Student: Which surface does the binder cover? The target is the 16S rRNA methyltransferase RsmD from Chloroflexota, possibly just one domain of it.

Target: MTMRITGGSARGHQLKVPRSQRVRPTTDRTREAVFSILASLATRWSRCLDLFAGSGALGIEALSRDVEWADFVDQDHRCCAIIEQNLEKVGFAGKAHVYCCAVTKALTFLESEYDIIFLDPPYADQSLGNLMTQLAKSKLIGSESLVIAFHSSRSPLQESYDSLSSIKERRYGDTSISIYHKETPS

Starting design: GEFAEIRRLYKEGKISEHVFRLFMRTANQIQDAERELKRKGGKDKKIIERIERLKRILTMYIKIILA

This is the structural model for those sequences.
């Protein structure tokens, strides 16, 4: 199993993959396609949040493509150690912080708005909708933020979660991504 | 312009009702904010910033619709 950064300043660097991700890894091609979409749609590109980060490939890809700061959250300490090793390997440790805790807990203490939020929970996680609603009500997203949720193609997400509205969906085999945007207030 | 093309695509069933609603709502918010700015002498920095943000969001919807 290989996982490589597909664009930007760290293009071609190989990342370590935790054992927990070897069963259902997001492919390099899928990640590249997602970032092609984000290059077209994103209106802000400063701060990234990688939830259920695993290897950190999504947040590290964003850093390689010139996001200024990335926070990573994963509750598995082995994944957190791998994220830190990957960040050091590619030279981005000074532009990142790794929080080794549950995502629901991180959403209670993170205080800054993010421009790009990745949400890639394990497919057995039945609480994704509740998490989307928690995120929608948080101060972590603004009207120019994009939330990218990775989910099983067999388990479609809702069109809306509170003020988060689906604006684009793409299917890549068994994995789908849904992009959400917070509706502007009246 | 782009509004006419988007309305035509919507009438032809080529864009989702959900995305068209988001586009139209944001367009109306821009018009309302521009009228408010004019009434306040054209210099209110908070209104100007809001208009600029709404225009960036409108451009994002246009890209989704016309892609």
């Amino acid at each position: 199993m290989t996982m490589r950064i597909t664009g930007g300043s760290a293009r071609g660097h190989q990342l370590k993959v935790p054992r927990s991700q070897r069963v259902r890894p997001t492919t390099d091609r899928t990640r590249e396609a997602v970032f092609s979409i984000l290059a077209s749609l994103a209106t802000r590109w400063s701060r990234c949040l990688d939830l259920f980060a695993g290897s950190g490939a999504l947040g590290i890809e964003a850093l390689s493509r010139d996001v200024e700061w990335a926070d990573f959250v994963d509750q598995d300490h082995r994944c957190c150690a791998i994220i830190e090793q990957n960040l050091e390997k590619v030279g981005f440790a000074g532009k990142a912080h790794v929080y080794c805790c549950a995502v629901t807990k991180a959403l209670t203490f993170l205080e800054s708005e993010y421009d790009i939020i990745f949400l890639d929970p394990p497919y057995a996680d039945q609480s994704l909708g509740n998490l989307m609603t928690q995120l929608a009500k948080s101060k972590l997203i603004g009207s120019e933020s994009l939330v990218i949720a990775f989910h099983s193609s067999r388990s479609p997400l809702q069109e809306s979660y509170d003020s988060l509205s689906s604006i684009k969906e793409r299917r890549y085999g068994d994995t789908s991504i849904s992009i959400y945007h917070k509706e502007t207030p009246s | 312009g782009e509004f006419a093309e988007i309305r035509r695509l919507y009438k032809e069933g080529k864009i989702s009702e959900h995305v068209f609603r988001l586009f139209m709502r944001t367009a109306n918010q821009i018009q309302d904010a521009e009228r408010e700015l004019k009434r306040k002498g054209g210099k209110d920095k908070k209104i100007i910033e809001r208009i600029e943000r709404l225009k960036r969001i409108l451009t994002m919807y246009i890209k989704i619709i016309l892609a």

Tutor: The binder's second and third helices lie across the target's strands around I167 and H181, reaching the helix that carries L41, the loop at E144 and the tail from E183 to S186. All structures and binding effects here are predicted by computer, not measured in a laboratory.

Student: What does H18N/Q29F/I57Y do to the starting design?

Tutor: It scores far below it. On the binder's helix 2, N18 keeps the histidine's contacts, but F29 rests on target S186 without the glutamine's hydrogen bonds to T184 and P185. On helix 3, Y57 leaves target E144 for H181, K182 and T184. Both aromatics may be awkward here, though their effects cannot be separated. The start remains the working design.

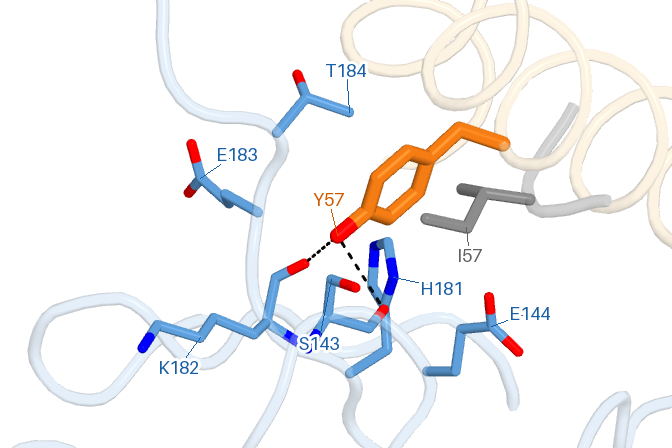
I57Y beside target S143, E144 and H181 to T184, with the old side chain gray, the new one orange and target residues blue. The close-ups each come from a single predicted structure, whose polar contacts are dashed; the text counts only contacts that most of the models share.

Student: How about Y10L/R53M/T59I?

Tutor: This is predicted to bind better, and it becomes the working design. Binder positions 10 and 59 have no lasting target contact before or after. On helix 3, R53 lay against target E144, while M53 lies against both S143 and E144. Methionine's flexible, nonpolar chain may fit that loop well, but any of the three mutations could contribute.

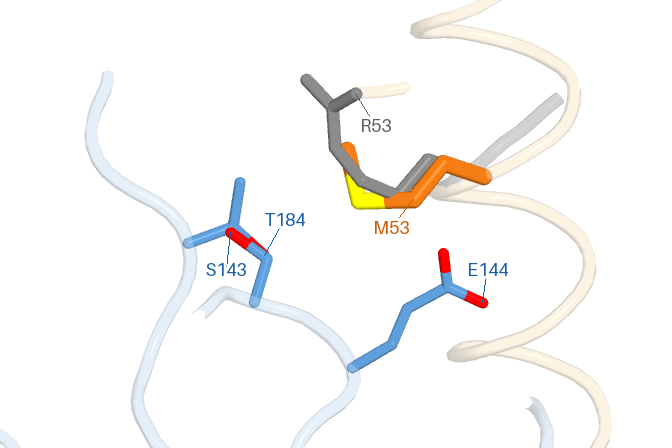
R53M near target S143, E144 and T184.

Student: And Q29Y alone?

Tutor: Expect a much weaker binder than the working design. The binder's Q29 hydrogen-bonds to the backbone of target T184, whereas tyrosine only leans on T184, P185 and S186. As with phenylalanine earlier, a ring seems a poor substitute for an amide that can pair with the tail's backbone.

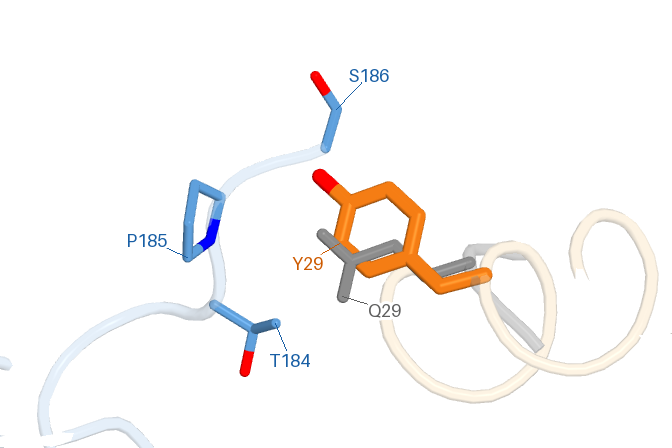
Q29Y beside target T184, P185 and S186.

Student: What comes of R25K/R56Y/M60H?

Tutor: It scores far below the working design, and no reliable binding arrangement emerges. Binder R25 only grazed target E183, but R56 formed a salt bridge with E144, and M60 nestled against L41, I167 and H181. Removing that charge while putting a polar ring on a greasy patch could explain the result.

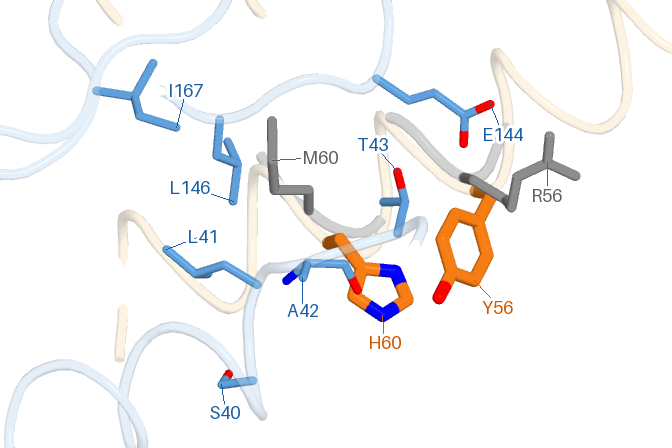
M60H and R56Y laid onto the earlier pose, near target L41, T43, E144 and I167.

Student: What about R50E/L54M/R56V, all on helix 3?

Tutor: Predicted binding is far worse, and the binder sits differently. Its R50 had hydrogen-bonded to the backbone of target P185, L54 had rested on T184, and R56 had paired with E144. None of the replacements holds a steady contact. Trading two positive charges for a negative one probably suits this acidic area poorly.

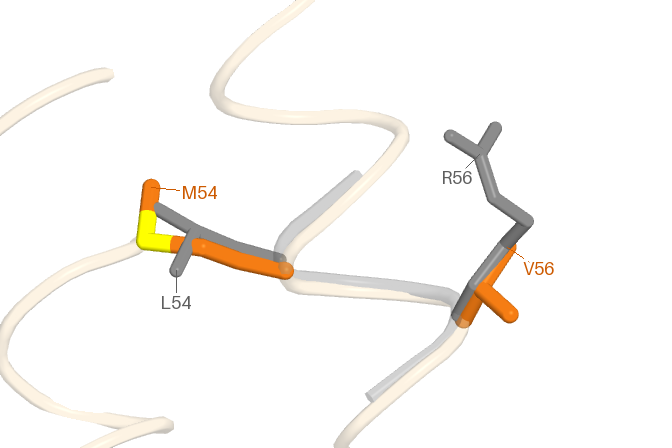
R56V and L54M with the old binder laid onto the new pose, and no target residue close enough to draw.

Student: Suppose the only mutation is L54F.

Tutor: That scores below the working design. Phenylalanine rests on target T184 as leucine did, but the binder's R50, a helical turn away, loses its hydrogen bond to P185. The larger ring may disturb how the tail settles.

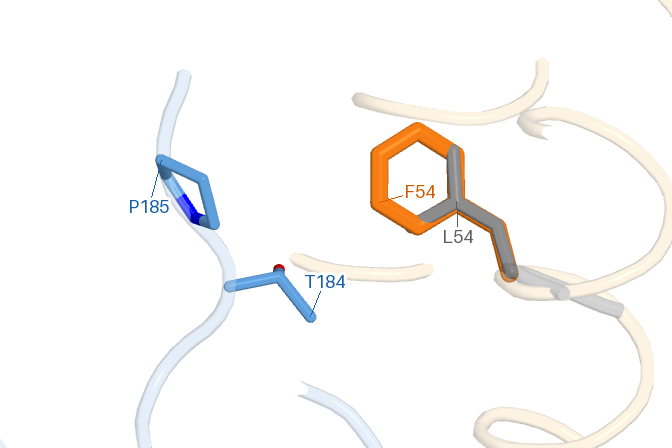
L54F beside target T184 and P185.

Student: How does M53N fare?

Tutor: It is expected to be a far weaker binder. Asparagine hydrogen-bonds to target S143 and still touches E144, but the binder's I57 loses its contact with E144. Methionine and the original arginine both have long nonpolar stretches, so covering this loop may matter more than bonding to it.

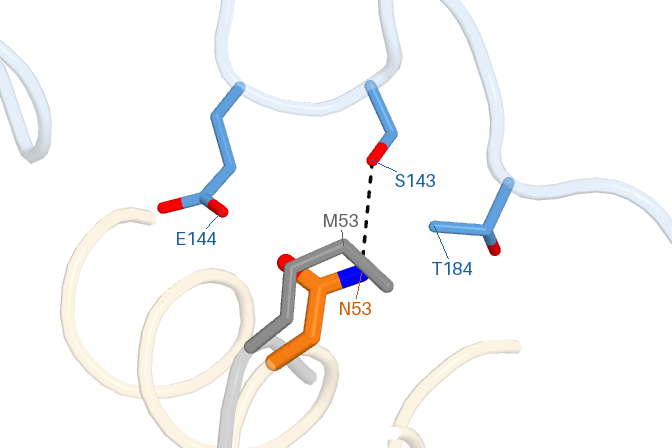
M53N near target S143, E144 and T184.

Student: What happens with E2F/R25K/I59T?

Tutor: It scores about level with the working design, which stays unchanged. Binder positions 2 and 59 remain clear of the target. Where R25 just brushed target E183, K25 makes a salt bridge with it and hydrogen-bonds to the T184 backbone. Lysine looks tolerable here, although those contacts bring the combination no net gain.

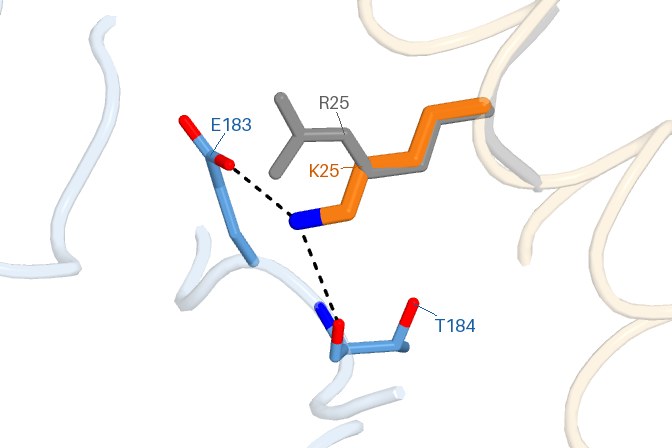
R25K beside target E183 and T184.

Student: And L22N/R25L/R56S?

Tutor: This is predicted to bind far worse, with no dependable placement on the target. The binder gives up the leucine that lay against target S165 and E183, the positive charge near E183, and the salt bridge to E144. Both contacting helices change, so no one loss can take the blame.

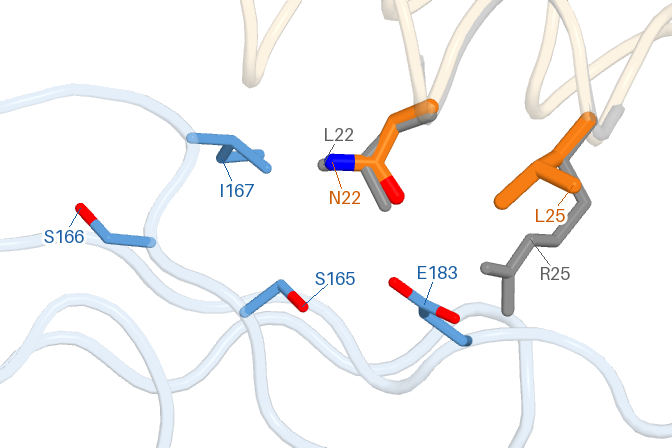
L22N and R25L laid onto the earlier pose, near target S165, S166, I167 and E183.

Student: Where does L54Y/I57R/Y61Q land?

Tutor: It scores below the working design. Binder Y54 hardly reaches target T184, and R50 again loses its bond to P185. R57 hydrogen-bonds to S143 and T184 but gives up isoleucine's contact with E144, while Q61 preserves tyrosine's hydrogen bond to H181. The added polar contacts apparently fail to make up for what is lost.

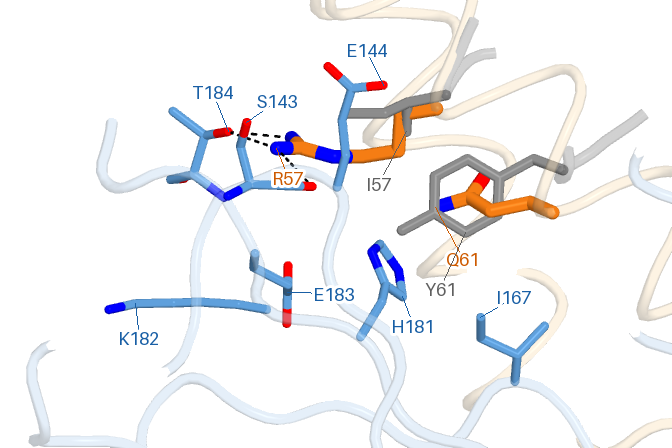
I57R and Y61Q among target S143, E144, I167, H181 and T184.

Student: What does I57N do by itself?

Tutor: It is expected to be a much weaker binder. Isoleucine fits against target S143, E144 and H181. Asparagine hydrogen-bonds to H181 and the S143 backbone, but no longer covers E144. I infer that this spot favors well-fitted nonpolar bulk, since a small amide fills it less well and must shed water to enter.

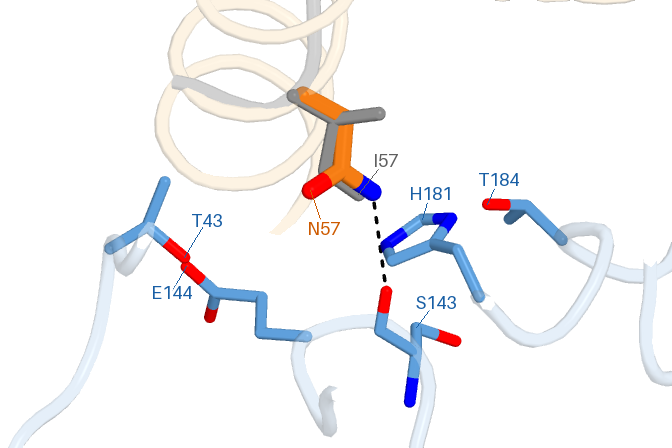
I57N near target S143, E144 and H181.

Student: How about R56L/I57V/I64L?

Tutor: The variant scores far below the working design and finds no convincing pose. Valine shortens the binder side chain beside target H181, leucine at 64 reshapes the one that met L41 and I167, and leucine at 56 cannot form a salt bridge with E144. That lost charge is the most drastic chemical change, but the subtler ones may matter too.

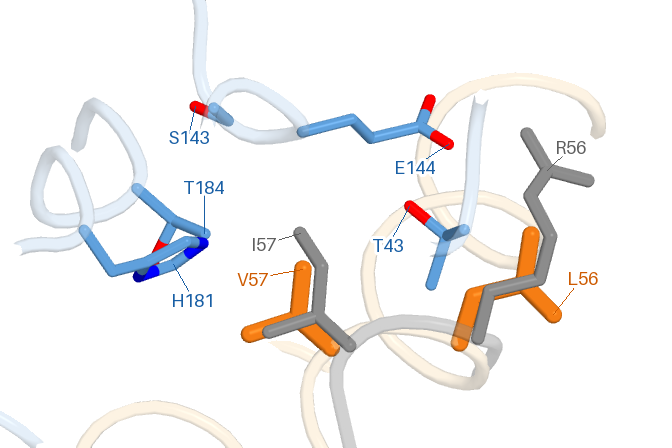
I57V and R56L near target T43, S143, E144 and H181.

Student: And with L22Y/R50F/R56H?

Tutor: Binding is predicted to be far worse, and the binder's position becomes uncertain. Rings replace the leucine against target S165 and E183 and the arginines that reached P185 and E144. Every variant so far that replaces binder R56 has lost or changed the pose, which implicates its salt bridge, though other mutations always came along.

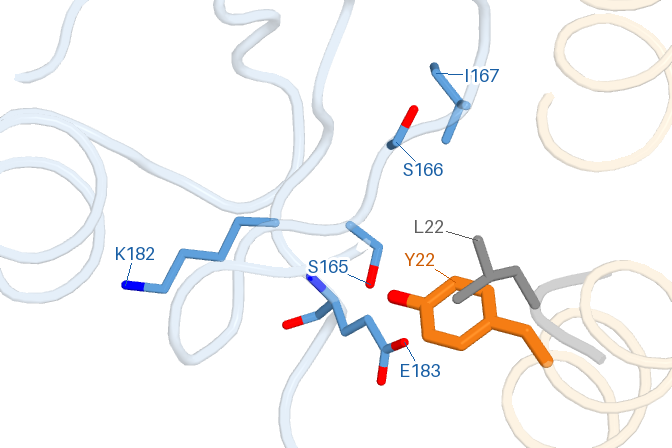
L22Y laid onto the earlier pose, near target S165, S166, I167 and E183.

Student: What is the outcome for H18N/L22R/R50H?

Tutor: It is expected to be a weaker binder. The binder's R22 keeps leucine's contacts and adds a salt bridge to target E183. However, N18 trades a hydrogen bond to the S166 backbone for one to S165, and H50 loses arginine's hold on P185. Those changes may outweigh the new charge pair.

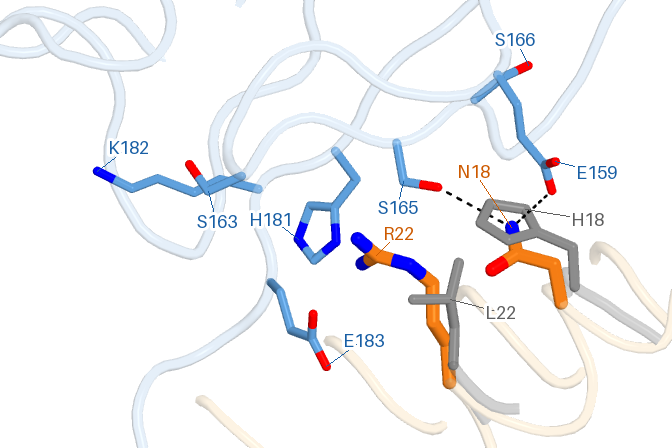
L22R and H18N near target E159, S165, S166 and E183.

Student: What about V19Y/R50Q/M53G?

Tutor: It scores far below the working design, without a trustworthy pose. Binder V19, on helix 2, only skimmed target I167, and tyrosine may be too large there. Glutamine removes the arginine that bonded to P185, while glycine leaves no side chain for S143 and E144 and tends to loosen a helix.

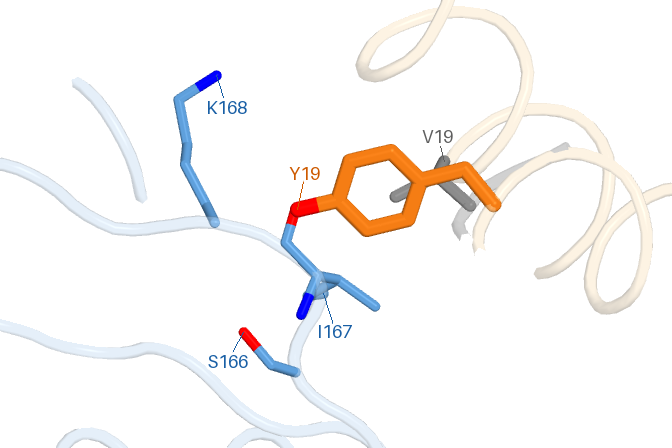
V19Y near target S166, I167 and K168.

Student: And V19Q alone?

Tutor: It is predicted to bind far better, and becomes the working design. Where valine made only glancing contact, glutamine hydrogen-bonds to the backbone of target I167. Its reach and amide tip seem well suited to an exposed strand backbone. Other contacts adjust too: binder L22 shifts from S165 to I167, and M60 from I167 to L146.

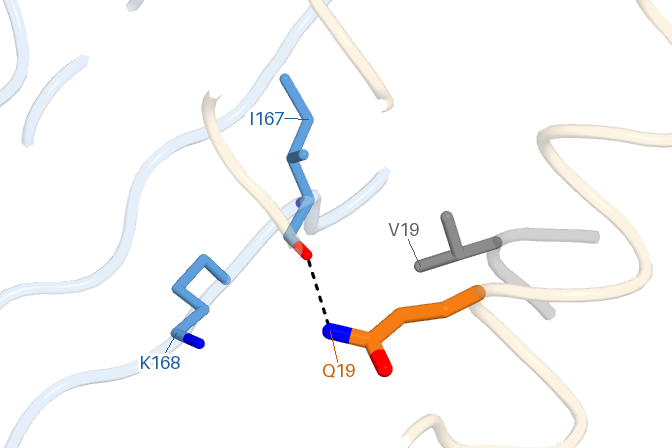
V19Q beside target I167 and K168.

Student: What does E2F/F3P/F23V do on top of that?

Tutor: It scores above the working design and takes its place. Binder positions 2 and 3, on helix 1, and 23, on helix 2, have no steady target contact before or after. Elsewhere, binder K63 gains a hydrogen bond to the backbone of target S40, and R25 stops resting on E183. The contacts do not readily explain the gain, which may come from the binder's own fold.

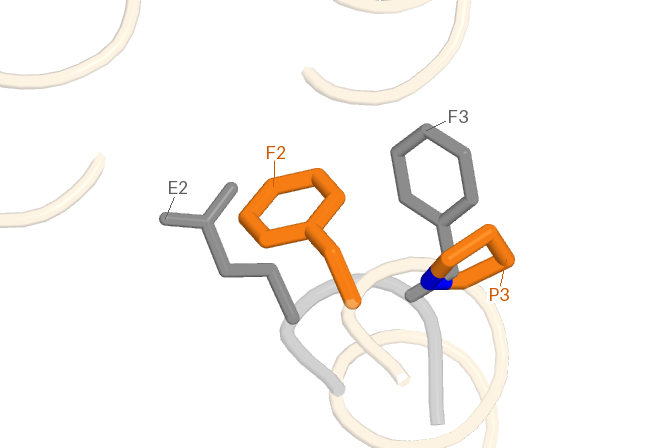
E2F and F3P, with no target residue close enough to draw.

Student: Which design is best overall?

Tutor: That one, carrying E2F/F3P/Y10L/V19Q/F23V/R53M/T59I. It is expected to be a far stronger binder than the start, and its interface is predicted with confidence.

Final design: GFPAEIRRLLKEGKISEHQFRLVMRTANQIQDAERELKRKGGKDKKIIERIEMLKRILIMYIKIILA

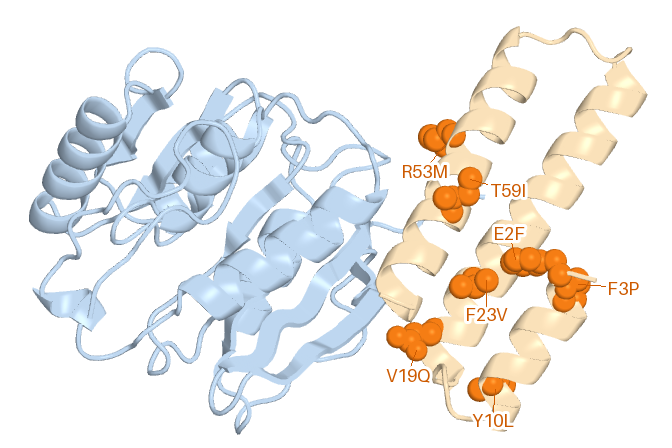
The final complex, with the target pale blue, the binder pale orange and side chains that differ from the start as orange spheres.

Student: So what does this target want from a binder?

Tutor: The predictions favor nonpolar packing bordered by polar contacts. Binder M60, Y61 and I64 cover the patch formed by target L41, L146, I167 and H181, though none was changed alone. Beside it, methionine at 53 and isoleucine at 57 suit the E144 loop, and leucine at 54 suits T184.

Around the edge, the predictions favor glutamine at binder positions 19 and 29, bonding to the backbones of target I167 and T184. With less direct evidence, they also favor binder H18 near target S166, R50 near P185, R56 opposite E144, and positive side chains at 21 and 25 opposite E183.

They argue against aromatic rings at binder positions 29 and 54, asparagine at 53 or 57, and probably any loss of R56. An extra hydrogen bond appears to help where it replaces a marginal contact, and to be a poor trade where it costs good packing.